What mutations teach about a nanobody for a phage connector protein

The target is a phage head-tail connector protein from Bacillaceae.

Target sequence: MEVQQVKDILTIKNDKHDVYLTAVLPLFEEKIKKRANNRFLNKDGTEELPVDLQHTLAKWIEWDMNTKAGLESRRMGDVSYNYDNEMPDFVKRDIAPHRKLRFV

Starting nanobody, numbered sequentially rather than by an antibody scheme: DVQLVESGGGLVQPGGSLRLSCAASGRTFSSNTMGWFRQAPGKEREFVVAIRGDGKTRDAVSLEGRFTISRDNAKNTVYLQINSLRPEDTAVYYCASVEIVPIDSSGRYRLSQYWGQGTLVTVSS

Backbone model:
């Protein structure tokens, strides 16, 4: 999934968050795939989230950005955040229909 | 505890080219997402371009592809190539780094963002 797809879903018109989005998008996508126990492989070997999970990923990123909104005013200095929130319940709910069973 | 030092700014003529460098100190440069921002006098800071550790790039649409980022992980350095310079490109250019470090196996992480002090680019009329 690409940064522009996230911005389109969220109707973000500016580039203020593009470094953040570029950094975190692969992390959040990997967490969805791991929780689903599903790589969502296409026939050509590429990985692609189904459309409903693409929207879920974008909404999760929006939620994460809103949690950190008060920290943008400190951009001219070094900033470190501890991100200790669990995956939100709405994300877990949306993943559940896509989960693959584990055997052995 | 990443330190970023920009260099390569200066006075240039319109239509010229310039290459900025950002040297990083720290142990995790190759996995960090690096980026460039700029701030013109009296304006808000704006995004220019970013590059992930795997080499994937993203650039600001409004800058029409005149800005190219690259990285040299062996030298812990990221570069900004600016072509077809215009007077409106006059700004202080800042290097940024985003580090994501897992805290534990539960999926928690620390996000750290680092900034350089900036390098001034002036495009004379």
């Amino acid at each position: 999934m690409e940064v522009q797809q996230v911005k389109d879903i969220l109707t973000i018109k500016n580039d203020k968050h593009d470094v953040y989005l570029t950094a975190v998008l692969p992390l959040f996508e990997e967490k969805i795939k791991k929780r689903a126990n599903n790589r969502f492989l296409n026939k050509d070997g590429t990985e692609e989230l189904p459309v409903d999970l693409q929207h879920t990923l974008a909404k999760w990123i929006e939620w994460d950005m809103n949690t950190k909104a008060g920290l943008e005013s400190r951009r001219m200095g070094d900033v470190s955040y501890n991100y200790d929130n669990e995956m939100p319940d709405f994300v877990k709910r949306d993943i559940a229909p896509h989960r693959k069973l584990r055997f052995v | 505890d990443v330190q970023l030092v920009e260099s390569g700014g200066g006075l240039v003529q319109p239509g010229g080219s310039l290459r900025l460098s950002c040297a990083a100190s720290g142990r995790t440069f190759s996995s960090n997402t690096m980026g460039w921002f700029r701030q013109a006098p009296g304006k808000e800071r704006e995004f220019v371009v970013a590059i992930r550790g795997d080499g994937k790039t993203r650039d600001a649409v409004s800058l029409e592809g005149r800005f190219t980022i690259s990285r040299d992980n062996a030298k812990n350095t990221v570069y900004l190539q600016i072509n077809s310079l215009r007077p409106e490109d006059t700004a202080v250019y800042y290097c940024a780094s985003v580090e994501i470090v897992p805290i534990d196996s539960s999926g928690r992480y620390r996000l750290s963002q680092y900034w350089g002090q900036g390098t001034l680019v002036t495009v004379s009329s």

All structures and mutation outcomes here are computed predictions, and none is measured.

Would you expect T33N/L111D to help this binder engage the target? Prediction: No, it should hinder engagement severely. In the starting binder, T33 in CDR1 rests against target helix residues T22 and A23, while L111 in CDR3 lies against the target's Y20 and Y81. The mutant cannot be placed reliably on the target. A charge beside those aromatic rings is a plausible cost, though T33N may share the blame. The starting design remains the incumbent, the best so far and the parent of the next mutant.

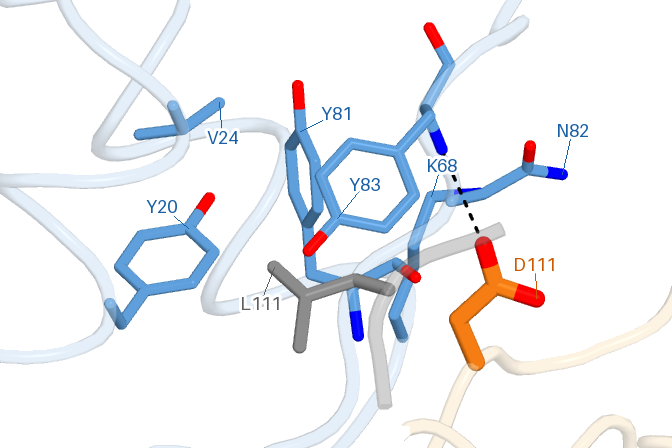
L111D near target Y20, Y81 and Y83, with the old side chain gray, the new one orange and target residues blue. These views use one predicted model apiece and draw its polar contacts as dashes; the discussion ignores those that don't recur across predictions.

Is R58Y/Q113E likely to be harmful to binding? Prediction: No, likely very beneficial. In CDR2, Y58 keeps touching target V3 and D18, giving up arginine's salt bridge to D18 and hydrogen bond to Q4 but removing a positive charge near target K7. In CDR3, E113 gains a salt bridge to target K68 and a hydrogen bond to Y81.

The binder also shifts, so its residues 109, 111 and 113 pair backbones with target N85, Y83 and Y81, each two residues further along than before. Better charge matching at either site may explain the gain. This mutant becomes the incumbent.

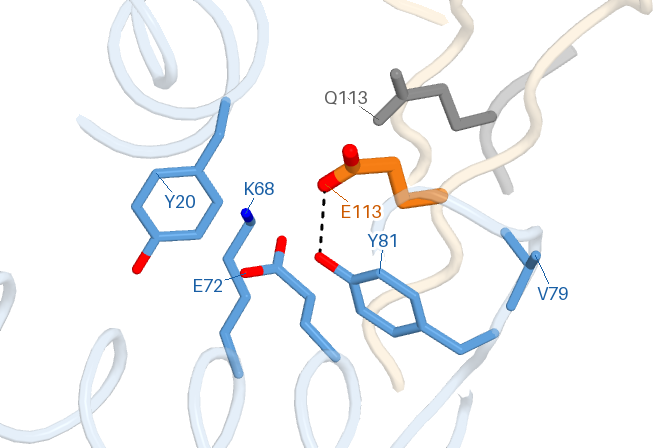
Q113E with target K68, E72, V79 and Y81.

Does Y58Q/V98W raise, lower or preserve binding to the target? Prediction: It lowers it sharply. Binder Q58 still reaches target V3 and D18, adding a hydrogen bond to D18. In CDR3, V98 touches both V19 and A23 on the target helix, whereas W98 touches only V19. The binder moves, and its framework loses contacts with target D15 and K16, perhaps because tryptophan is too bulky here.

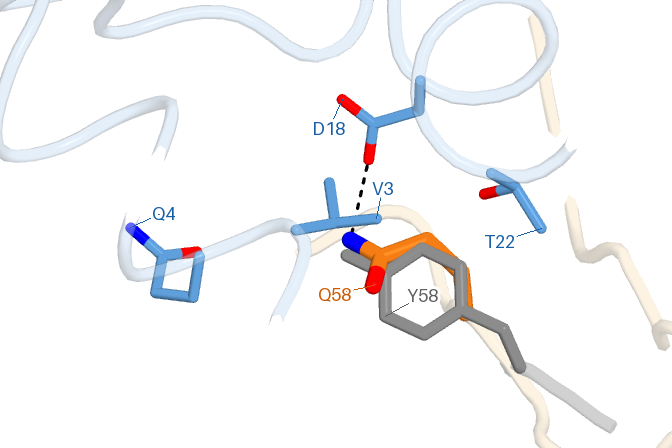
Y58Q with target V3, Q4, D18 and T22.

Would the binder bind better or worse after Y109H/E113I? Prediction: Much worse, apparently. In the incumbent's CDR3, Y109 lies against target F28, N85 and E86 and hydrogen-bonds to D64, while E113 pairs with target K68. No dependable complex emerges for the mutant. Histidine has a shorter reach and isoleucine has no charge, so two anchors may weaken together.

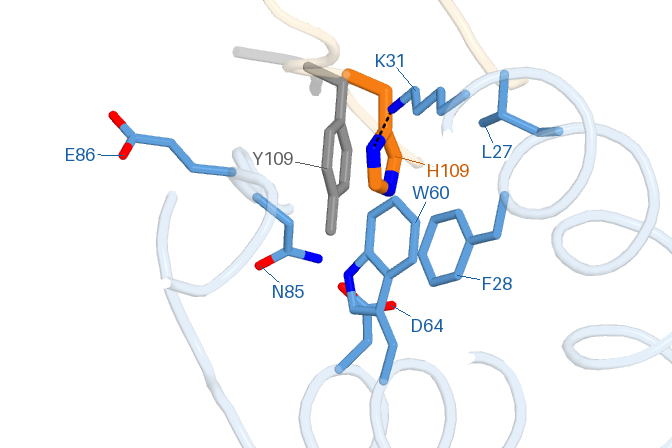
Y109H among target F28, W60, D64 and N85.

Would you expect A50S/S112I to help the binder engage? Prediction: No, it should be a major hindrance. The binder's A50 in CDR2 touches target T22, and S112 in CDR3 only grazes target Y81 and N82. These modest contacts do not explain so large a loss, and the mutant's placement is too uncertain to help.

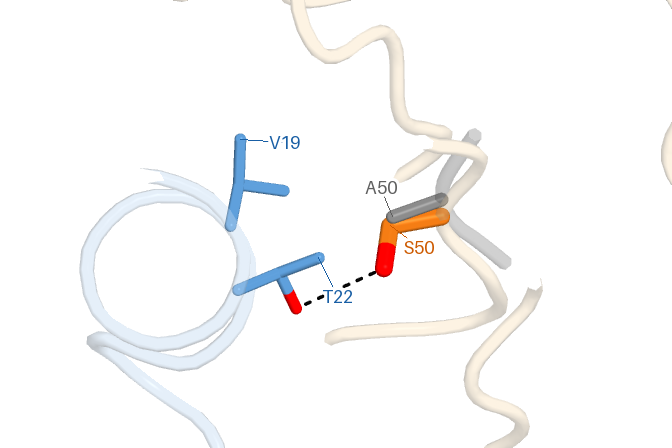
A50S beside target V19 and T22.

Is Y58N/E113F likely to harm binding? Prediction: Yes, likely very harmful. Binder N58 makes hydrogen bonds to target D18 and T22, but F113 loses the salt bridge to target K68. As the binder shifts, that residue's backbone partner slips from target Y81 back to V79. This suggests that glutamate helps hold the strand alignment, although its effect is not isolated.

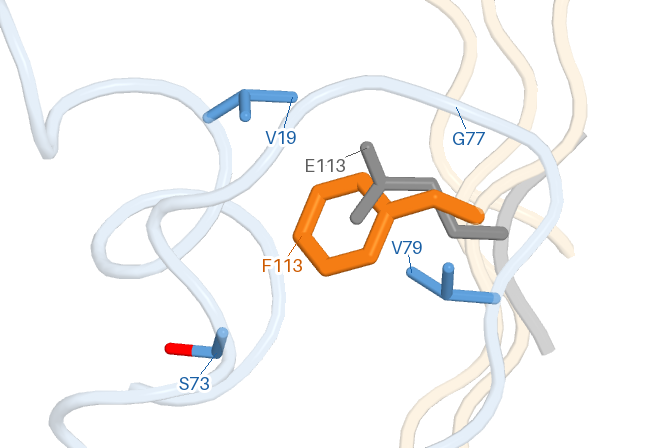
E113F near target S73, G77 and V79, with the old binder laid onto the new pose.

Does Y58D/R108H raise, lower or preserve binding? Prediction: It lowers it greatly. The incumbent's Y58 sits against target V3 and D18, and R108 in CDR3 against target E86. The mutant has no convincing bound arrangement. Charge offers a possible reason, since one mutation puts an acid beside an acidic target residue and the other removes a positive charge beside another.

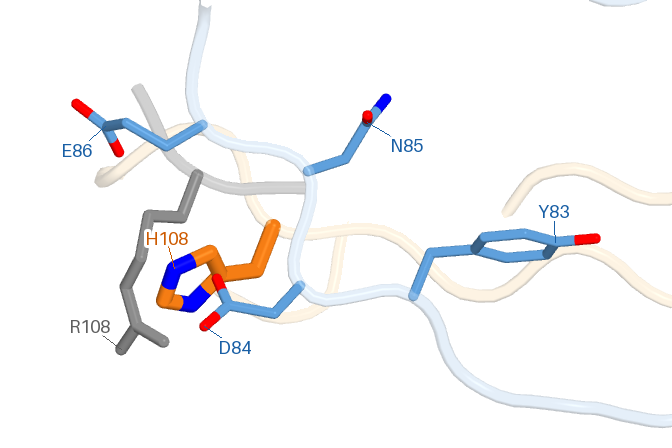
R108H with target D84, N85 and E86.

Would the binder bind better or worse after A50I/Y109D? Prediction: Worse, apparently. Binder I50 extends beyond target T22 to D18 and V19. Binder D109 keeps the backbone bond to target N85 and gains a salt bridge to K31, but loses tyrosine's contact with F28 and its hydrogen bond to D64. The binder's F47 and R52 also lose contacts, and the additions seem not to cover these losses.

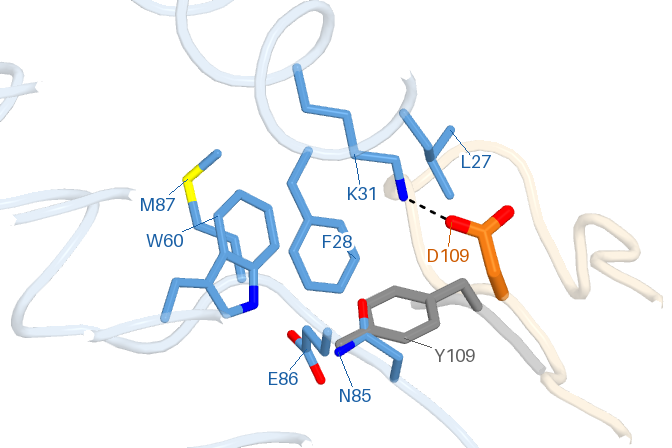
Y109D among target F28, K31, W60 and N85.

Would you expect R52S/E113S to improve engagement? Prediction: No, engagement should suffer badly. The incumbent's R52 in CDR2 lies along target T22 and P26, and its E113 reaches target K68 and Y81. Serine is probably too short for either job, though the mutant yields no trustworthy complex in which to check.

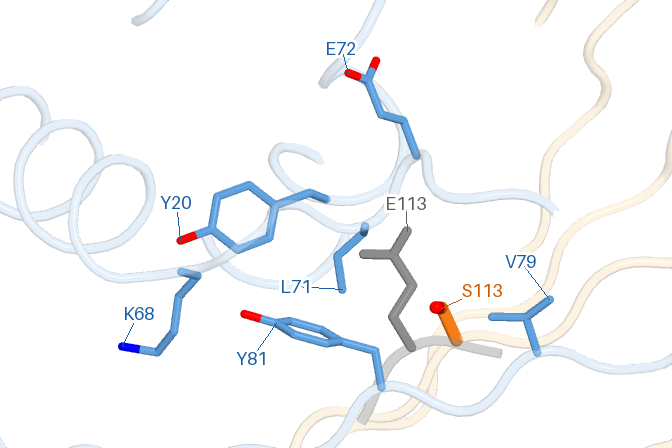
E113S with target K68, E72 and Y81.

Is T33S/L111F likely to be harmful to binding? Prediction: Yes, and by a wide margin. Binder F111 keeps leucine's contacts with target Y20 and Y83 and adds K68 and Y81. Meanwhile, binder S33, one methyl group smaller than threonine, loses target T22, as does binder A50. The grip on the helix may loosen, or the new ring may crowd its neighbours. Either way, touching more residues at one position does not guarantee a better design.

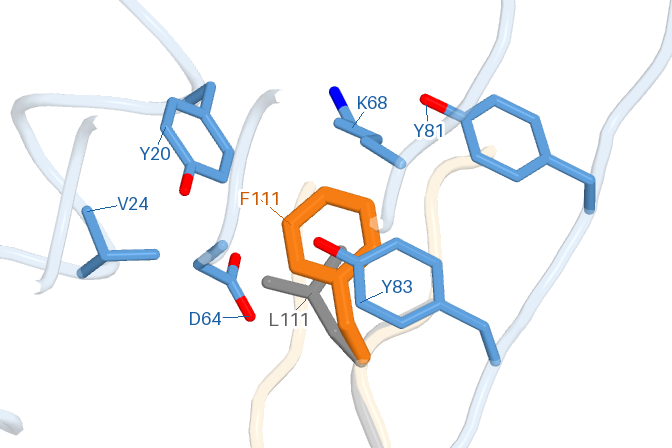
L111F among target Y20, K68, Y81 and Y83.

Does G107F/Y109F raise, lower or preserve binding? Prediction: It lowers it steeply. The incumbent's G107 in CDR3 only brushes target K31 and E86, but glycine may allow a loop shape that phenylalanine resists. Y109F removes the hydroxyl available for bonding to target D64. With the mutant's position unresolved, either could be responsible.

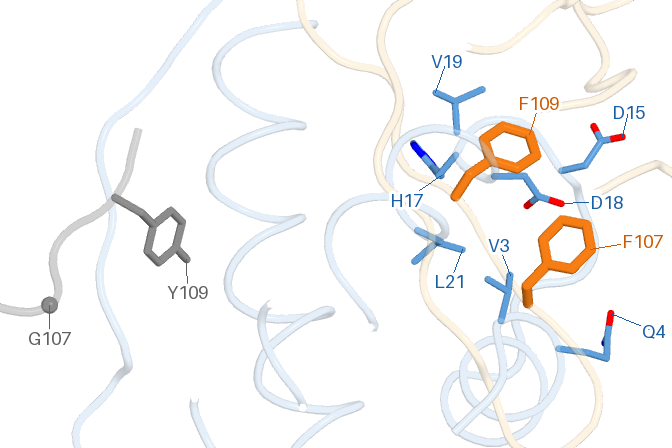
G107F/Y109F laid onto the earlier design's pose, with target V3, D15, D18 and V19 drawn.

Would the binder bind better or worse after T33F/L111A? Prediction: Far worse, it seems. Binder T33 lies close to target T22 and A23, where a phenyl ring may not fit. Alanine removes most of the leucine side chain that meets target Y20 and Y83, possibly leaving a gap. Both ideas rest on the incumbent, because the mutant finds no clear placement.

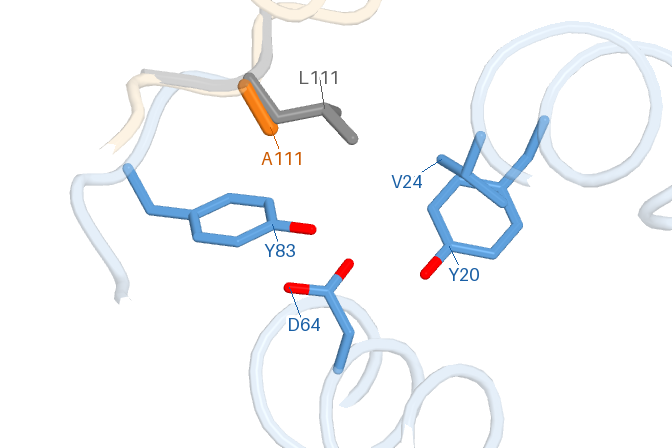
L111A with target Y20, V24, D64 and Y83.

Would you expect S106G/L111T to help this binder engage the target? Prediction: Yes, it should help. Binder position 106 in CDR3 makes no lasting target contact as either residue. Binder T111 lets go of target Y20 but keeps its packing and backbone bond with Y83. Elsewhere, binder A50 gains contact with target V19, and binder V98 with target Y20.

Threonine favors strand conformations and glycine permits tight turns, so the loop may settle more comfortably, but neither can be credited alone. The new incumbent carries both mutations along with R58Y/Q113E.

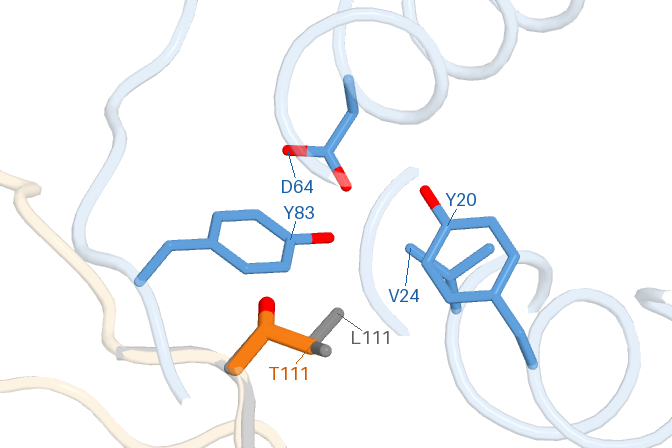
L111T with target Y20, V24, D64 and Y83.

Is I100S/Y114R likely to harm binding? Prediction: Yes, likely harmful. In CDR3, I100 covers a hydrophobic patch of target A23, V24 and L27, while S100 only skims the last two. Binder R114, in the same loop, stays against target S80 and adds hydrogen bonds to N82 and the Y81 backbone. These polar gains apparently fail to offset the uncovered patch and lost framework contacts with target D15 and K16.

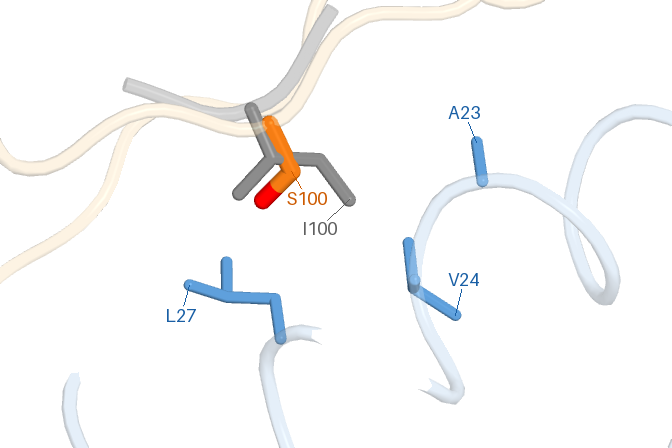
I100S beside target A23, V24 and L27.

Does Y58S/R108Y raise, lower or preserve binding? Prediction: It lowers it. In this incumbent, Y58 touches target V3 and D18 and hydrogen-bonds to the latter, whereas S58 holds no consistent contact. Binder Y108 stays against target E86 and adds a hydrogen bond to it. Losing the ring at position 58 looks the likelier cause.

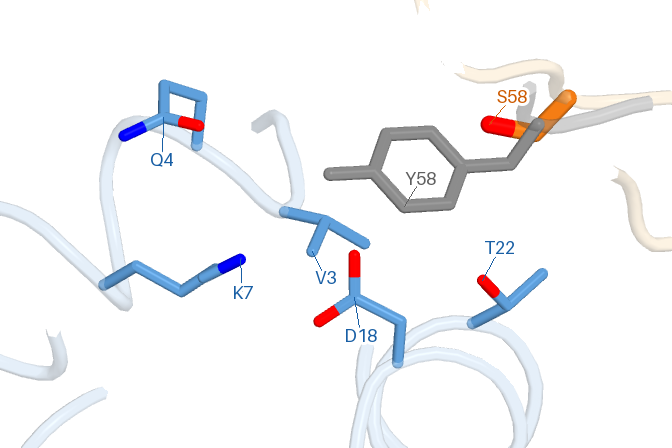
Y58S with target V3, K7, D18 and T22.

Would the binder bind better or worse after V98L/R108L? Prediction: Much worse, apparently. The incumbent's V98 nestles among target V19, Y20 and A23, and its R108 lies against target E86. The mutant gives no reliable bound structure. Leucine, like tryptophan earlier, may be too large at 98, and at 108 it puts a greasy group beside an acid.

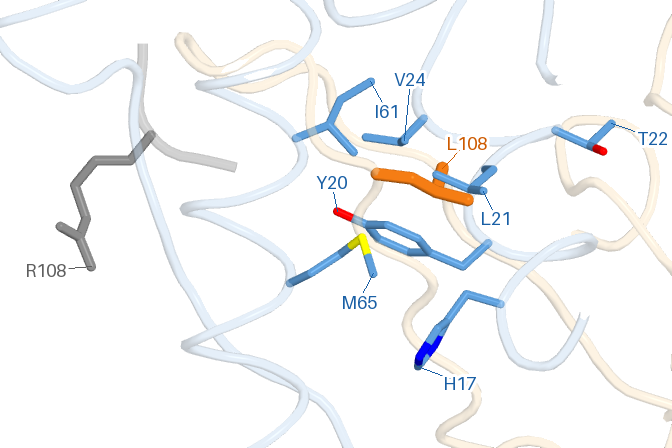
R108L laid onto the earlier design's pose, with target Y20, L21, V24 and M65 drawn.

Would you expect R110T/Y114S to help engagement? Prediction: No, it should hinder it greatly. In the incumbent's CDR3, R110 touches target N82 and forms a salt bridge with D84, while Y114 leans on target S80. The mutant's placement is uncertain, but losing both the charge and the ring plausibly weakens the hold on the target strand. The incumbent stays.

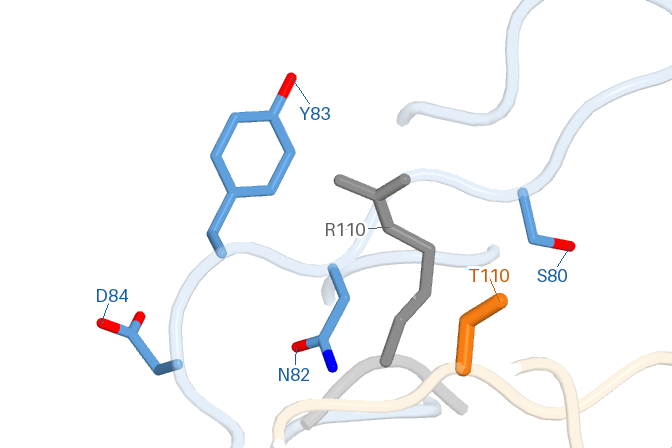
R110T with target S80, N82, Y83 and D84.

The best design overall is R58Y/S106G/L111T/Q113E. It has a confidently modelled interface and is predicted to bind far better than the start.

Final sequence: DVQLVESGGGLVQPGGSLRLSCAASGRTFSSNTMGWFRQAPGKEREFVVAIRGDGKTYDAVSLEGRFTISRDNAKNTVYLQINSLRPEDTAVYYCASVEIVPIDSGGRYRTSEYWGQGTLVTVSS

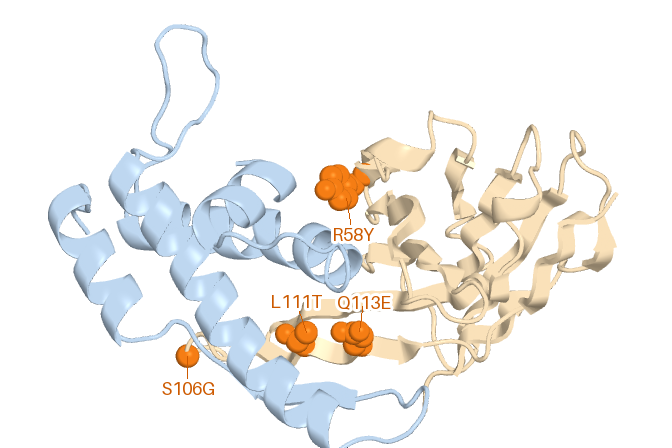
The final complex, with the target pale blue, the binder pale orange and side chains that differ from the start as orange spheres.

What does this target want from a binder? Because the mutations come in pairs, each residue preference is an inference, but the predictions favor two gripping surfaces. One is a CDR3 segment that pairs backbones with target Y81, Y83 and N85. Here they favor tyrosine at binder position 109, reaching target F28, W60 and D64, and a compact, strand-friendly threonine at 111. Complementary charges flank that threonine, with binder R110 facing target D84 and binder E113 facing target K68.

The other surface covers the target helix from D18 to L27. The predictions favor small side chains at binder T33, A50 and V98, a larger hydrophobic one at I100, a long one at R52 and an aromatic ring at Y58, with framework F37 and F47 alongside. They also favor keeping G106, G107 and R108 in the binder's loop. They disfavor adding bulk where the helix fits closely, placing like charges together, and trimming well-packed side chains to serine, even when new hydrogen bonds appear elsewhere.